The target is DOPA 4,5-dioxygenase from Burkholderiales.

Target sequence: MNATDTRTIADWHAHVYFDAVTRDAAWQLRQVIEARFASELQSGALRLGRFHERPVGPHPMWSFQLGFGAGLLTPMLAWLALNHGALDVFMHPNTGDALVDHRDSAVWIGRSHVLVLDRLIA

Starting minibinder sequence: QRPRTAAEIIRSYARNVPVPSLDDYEAAVDNAEYEVGASGIDVDDEVRALARRTLWRARLAYLRR

The two are predicted to dock like this:
């Protein structure tokens, strides 16, 4: 089988998972990310999604999203690996195939979780 | 088949979601935006505005039932 070209990846999403108990910790982490990556947010190289105090899409918990391209993958992964605390992070590429991206191409920082994949309606 | 547009994705989602409360409306908007992003389409301010308008119309139709 031929390896898939990583240039098919349009961008990456990372989802910081939380719940009612960890809500304040997630909000603090969000603020720390905003400060650390302020230049990237200003340029649009990093995009910060809404702070969802409810499950959205396939996510089994509350979350907020970070969106970024390949140029930020290494610094973002490294920073999150060291700074996620008690929060779990679900990271995936976006290739145009949402089911494969979430089910098969998942990267977890912390504990993994079971996704609600049937909400990814093609 | 041709890739779906953000409008087509949002309209399709709006037909099939019950929205009896304002909380359900906000959740539906969030989920519609998520589906657009998961399809590889940028979720910019235009897409967000479209999701809100489309889901608001769906809510009004739902409440007339």
């Amino acid at each position: 089988m031929n390896a898939t070209d990583t240039r098919t990846i349009a961008d990456w999403h990372a989802h910081v998972y939380f719940d009612a108990v960890t809500r304040d910790a997630a909000w603090q982490l969000r603020q720390v990310i905003e400060a650390r990556f302020a230049s990237e947010l200003q340029s649009g190289a990093l995009r910060l999604g809404r702070f969802h105090e409810r499950p959205v899409g396939p996510h089994p918990m509350w979350s907020f999203q970070l969106g970024f391209g390949a140029g930020l993958l290494t610094p973002m992964l490294a920073w999150l690996a060291l700074n996620h605390g008690a929060l779990d992070v679900f990271m995936h590429p976006n290739t145009g195939d949402a089911l494969v991206d979430h089910r098969d191409s998942a990267v977890w920082i912390g504990r993994s979780h079971v996704l609600v994949l049937d909400r990814l309606i093609a | 088949q041709r890739p779906r547009t953000a409008a087509e994705i949002i309209r399709s989602y709006a037909r099939n979601v019950p929205v009896p409360s304002l909380d359900d409306y906000e959740a539906a908007v969030d989920n519609a935006e998520y589906e657009v992003g998961a399809s590889g389409i940028d979720v910019d301010d235009e897409v967000r505005a479209l999701a809100r308008r489309t889901l608001w119309r769906a809510r009004l139709a739902y409440l007339r039932r």

All structures and changes in binding described here come from computation, not experiment.

## Round 1: A27V/R57E

With the binder swaps A27V/R57E, predicted affinity falls. In the starting design, which serves as the template, A27 on helix 2 rests against target R54, while R57 on helix 3 has no lasting contact. The variant cannot be placed reliably on the target. Branched valine may crowd the interface, but the charge reversal at position 57 could also be responsible. Neither swap is kept.

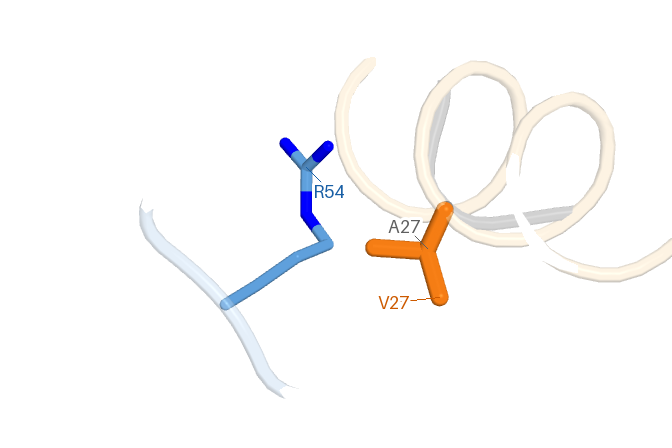
A27V is overlaid on the template's pose near target R54, with the old side chain gray, the new one orange and the target blue. Only one of the repeated predictions is pictured each time, with dashes for its possible hydrogen bonds; only those that persist from model to model count as bonds in the text.

## Round 2: Y34N

Y34N makes the design less likely to bind, by the model. Binder Y34, on helix 2, lies against target H15 and the loop from V56 to H59, and hydrogen-bonds to target H59 and H102. Asparagine is polar but probably too short to span this site, and the variant's pose is uncertain. The template keeps tyrosine.

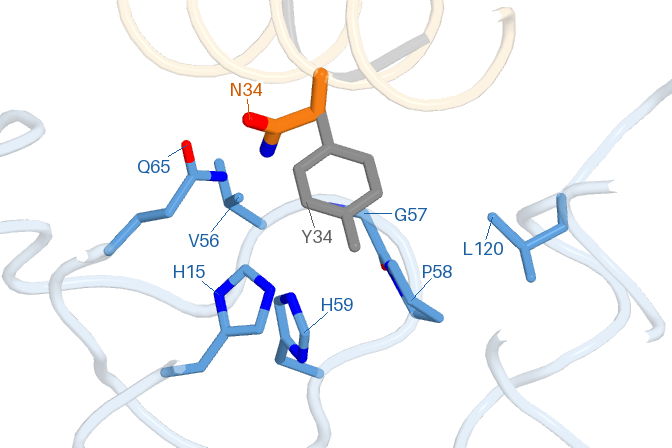
Y34N is superimposed on the template's pose among target H15, V56 to H59, Q65 and L120.

## Round 3: Y34F

The modelled interface deteriorates with Y34F. Phenylalanine retains the aromatic ring and lacks only the hydroxyl, yet no dependable pose emerges. This suggests that ring packing alone is insufficient and that the hydrogen bonds to the target histidines matter. The swap is dropped.

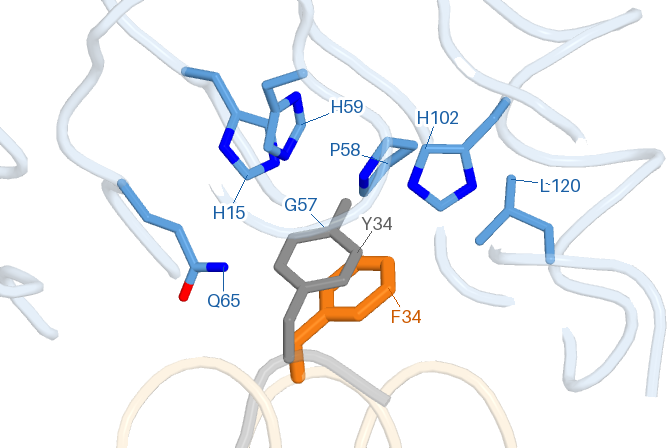
Y34F is shown with target H15, G57 to H59, Q65, H102 and L120.

## Round 4: R4M

R4M lowers predicted affinity. Binder R4, in the loop near the N-terminus, only grazes target I121 and A122, and the methionine variant has no well-defined placement. The swap removes a positive charge, but such faint contacts do not explain the loss. R4 stays.

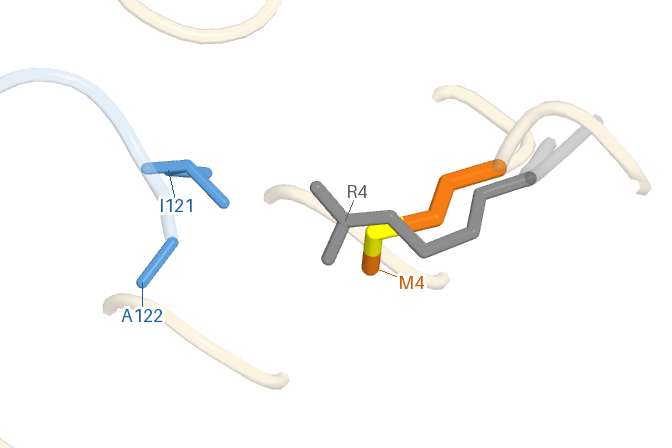
R4M appears beside target I121 and A122.

## Round 5: N31H

After N31H, the model rates the design less likely to bind. Binder N31, on helix 2, hydrogen-bonds to the backbone of target G57, in the loop that also supports binder Y34. With histidine, the binding mode is unresolved. A backbone partner demands precise geometry, which the larger ring may be unable to meet. The template is unchanged.

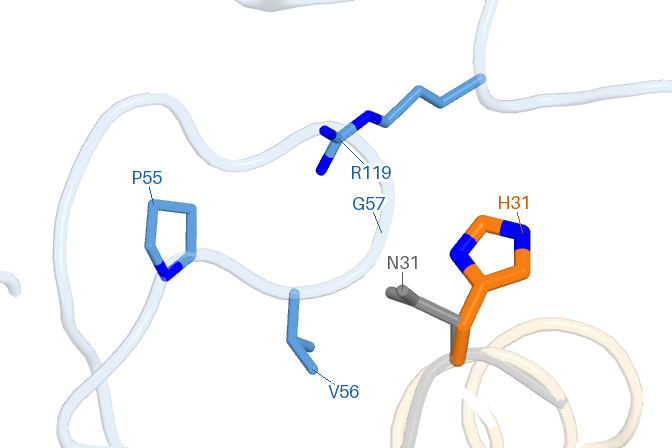
N31H is overlaid on the template's pose near target P55, V56, G57 and R119.

## Round 6: D23Q

D23Q leaves predicted affinity about the same. Binder D23, on helix 2, only brushes target R54, and glutamine makes no persistent contact. The negative charge here apparently contributes little in this template, which retains D23.

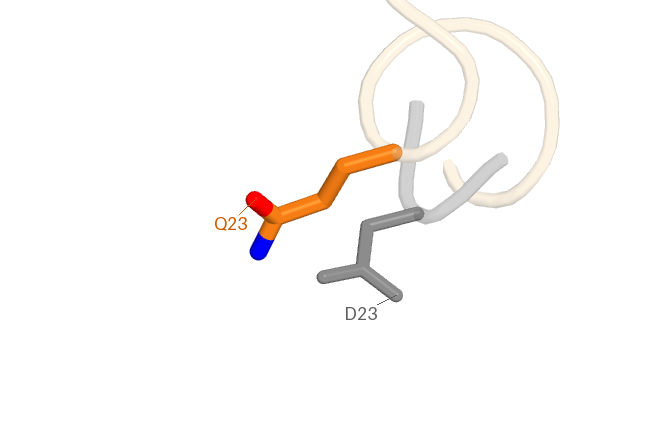
D23Q is shown with no target residue close enough to be drawn.

## Round 7: Y34I/E35K

Y34I/E35K, a pair of swaps on helix 2, causes the modelled interface to deteriorate. Isoleucine has neither the ring nor the hydroxyl with which binder Y34 engages the target histidines. Binder E35 lightly touches target R119 and I121, so lysine there might be repelled by the arginine. No trustworthy pose is obtained, and the effects cannot be separated, although losing tyrosine could be enough. Both swaps are discarded.

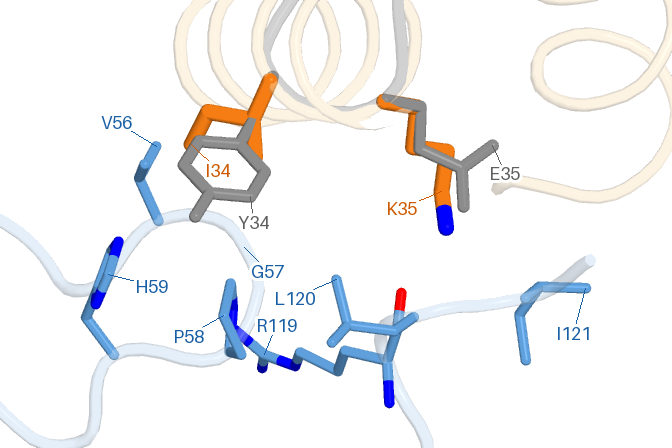
Y34I/E35K is laid over the template's pose with target V56 to H59 and R119 to I121.

## Round 8: D42H

With D42H, predicted affinity rises. Aspartate at this binder loop position has no lasting contact, whereas histidine just reaches target R47. Elsewhere, binder E35 gains a hydrogen bond to the backbone of target I121, and binder R48 settles against target R50. The direct contact is so light that the benefit may come from a small adjustment in how the binder sits. H42 enters the template.

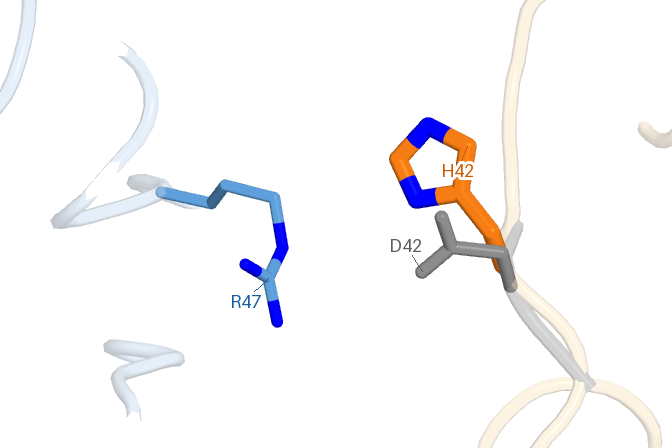
D42H is shown next to target R47.

## Round 9: G37S

G37S makes the design more likely to bind, by the model. Binder G37, on helix 2, has only marginal contact with target H13, while serine forms a hydrogen bond to target Q65. Its small polar side chain seems to suit the available space, and replacing flexible glycine may also steady the helix. S37 is carried forward with H42.

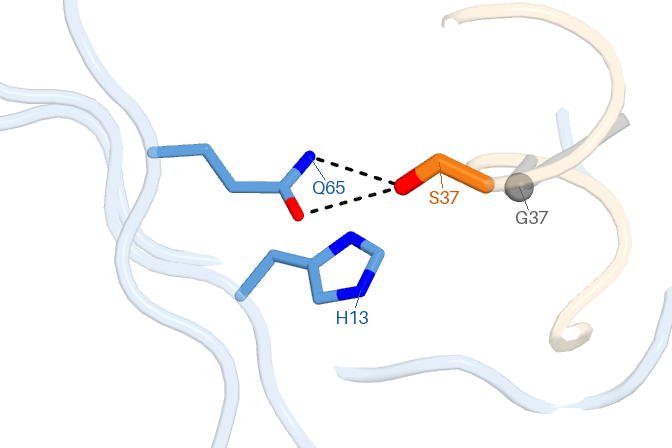
G37S appears with target H13 and Q65.

## Round 10: Y34N/S37P

Predicted affinity falls sharply with Y34N/S37P. The swaps remove both the tyrosine that lies among the target histidines and the serine that bonds to target Q65, and the complex can no longer be modelled with confidence. Y34N is already unfavorable alone. Proline, which lacks a backbone amide hydrogen, may add to the damage by distorting helix 2. Neither is retained.

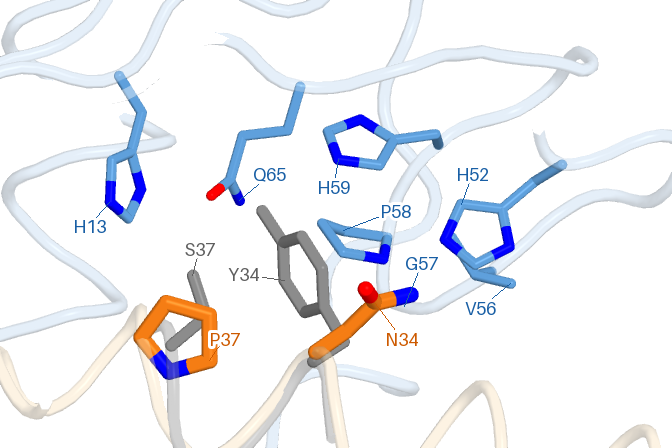
Y34N/S37P is superimposed on the template's pose near target H13, H52, V56 to H59 and Q65.

## Round 11: Y13R/A27S

Y13R/A27S leaves the design far less likely to bind, by the model. On binder helix 1, Y13 rests against target I121, whereas arginine hydrogen-bonds to the backbone of target R119. At binder position 27, serine replaces packing against target R54 with a hydrogen bond to it. Target R50 gains a salt bridge with binder D30 but loses its packing with binder R48.

The new polar contacts may not repay the lost packing, since polar groups must give up water to form them. Neither swap can be blamed alone, and the template stands.

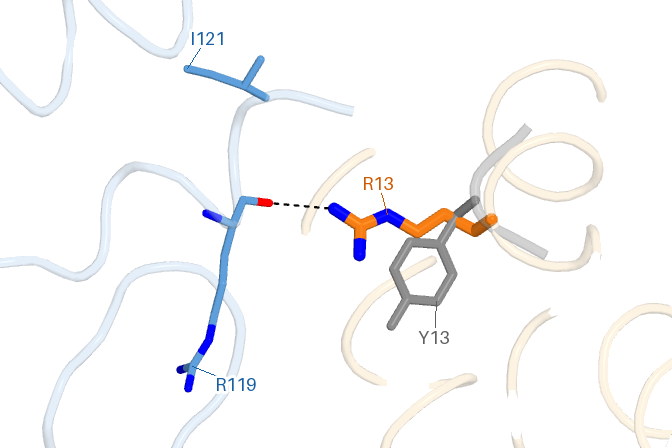
Y13R is shown with target R119 and I121.

## Round 12: R4L

The modelled interface is about as good with R4L as without it. Binder R4 only skims target A122, and leucine finds no regular partner. Unlike the methionine swap on the earlier template, this result suggests that the positive charge is not always needed; the contacts do not account for the difference. R4 remains.

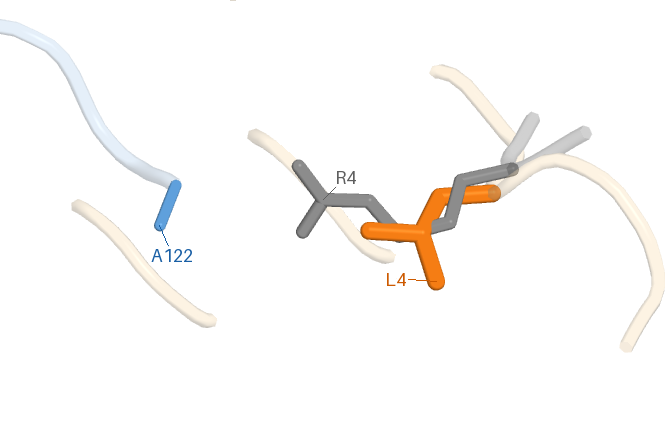
R4L appears near target A122.

## Round 13: A27D/E35W

A27D/E35W brings a large fall in predicted affinity. In the template, binder A27 sits against target R54, while binder E35 leans on target I121 and hydrogen-bonds to the backbone of I121 and A122. The variant has no reliable pose. Aspartate could in principle pair with the arginine but may fit poorly at such close range, and bulky tryptophan is unlikely to reproduce glutamate's hydrogen bonds. Either could drive the loss, and both are dropped.

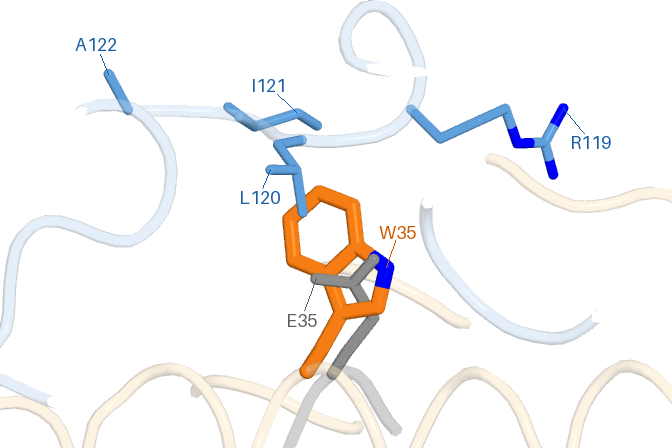
E35W is shown beside target R119, L120, I121 and A122.

## Round 14: N16L/S39R

With N16L/S39R, the modelled interface improves. Binder N16, on helix 1, has no stable contact, but leucine lies against target I121, a good match of nonpolar side chains. On helix 2, binder S39 scarcely reaches target A122, whereas the longer arginine hydrogen-bonds to its backbone. Binder R4 also gains a bond to that backbone, and binder Y34 adds packing against target H102.

The pair appears to hold the end of the target chain more closely, though each swap's share is unknown. Both join the template.

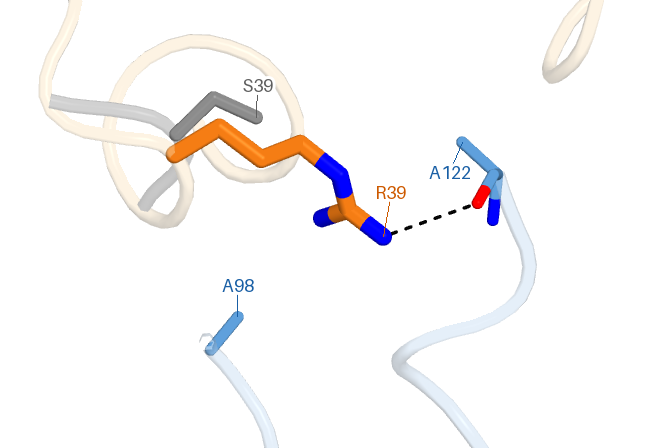
S39R appears with target A98 and A122.

## Round 15: Y34M

The modelled interface deteriorates severely with Y34M. Binder Y34 hydrogen-bonds to target H15, H59 and H102 and nestles among these residues and target G57, P58 and L120. Methionine instead meets target R47 and Q65 in a shifted pose. Binder R4 loses its bond to the backbone of target A122, and binder Y13 and E35 lose their packing against target I121 and L120, respectively. Tyrosine thus seems to help position the whole binder, and it is kept.

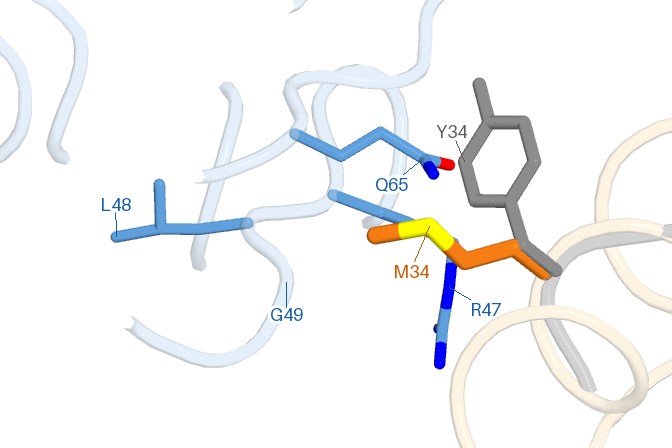
Y34M is shown with the old binder laid onto the new pose, near target R47, L48, G49 and Q65.

## Round 16: A27G

Predicted affinity is essentially unchanged by A27G. Removing the binder's methyl group reduces the packing against target R54 to a glancing touch, so that packing probably contributes little. The template keeps alanine.

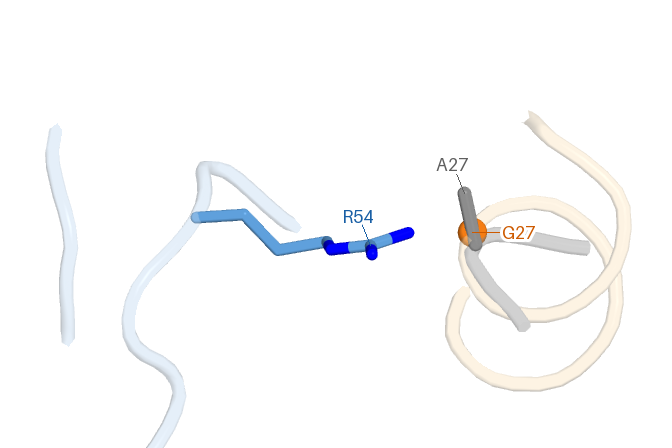
A27G is shown beside target R54.

## The resulting design

The best design is the template from round 14, which carries N16L/G37S/S39R/D42H. Its predicted affinity is far higher than that of the starting design, and its interface is modelled with confidence.

Final sequence: QRPRTAAEIIRSYARLVPVPSLDDYEAAVDNAEYEVSARGIHVDDEVRALARRTLWRARLAYLRR

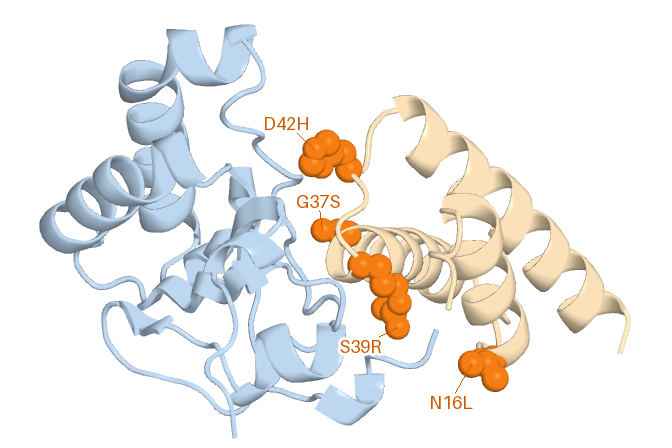
The whole final complex shows the target in pale blue, the binder in pale orange and the side chains that differ from the start as orange spheres.

## What the predictions favor

The predictions favor an interface built on binder helix 2, with tyrosine at position 34. Both its ring and its hydroxyl appear to suit the site formed by target H15, H59, H102 and the neighboring loop residues. Around it, the model prefers compact polar side chains: asparagine at 31 for the backbone of target G57, and serine at 37 for target Q65. Binder D23 and D30 form salt bridges with target R54, although position 23 tolerates glutamine in the starting design. Between them, position 27 accepts alanine or glycine.

A second patch surrounds target L120 to A122. Binder Y13 and L16 offer nonpolar surface to target I121, while binder E35, R39 and R4 use long polar side chains to reach the target backbone. This patch lies at the end of the sequence shown and could differ if the full protein continues beyond it. Elsewhere, histidine is preferred to aspartate at binder position 42, where in the final model it both rests against and hydrogen-bonds to target R47.

The predictions argue most clearly against replacing binder Y34, even with phenylalanine, and also disfavor histidine at 31 and methionine at 4. Residues larger than alanine at 27, arginine at 13, lysine or tryptophan at 35 and proline at 37 merit caution too, though each is seen only alongside another swap.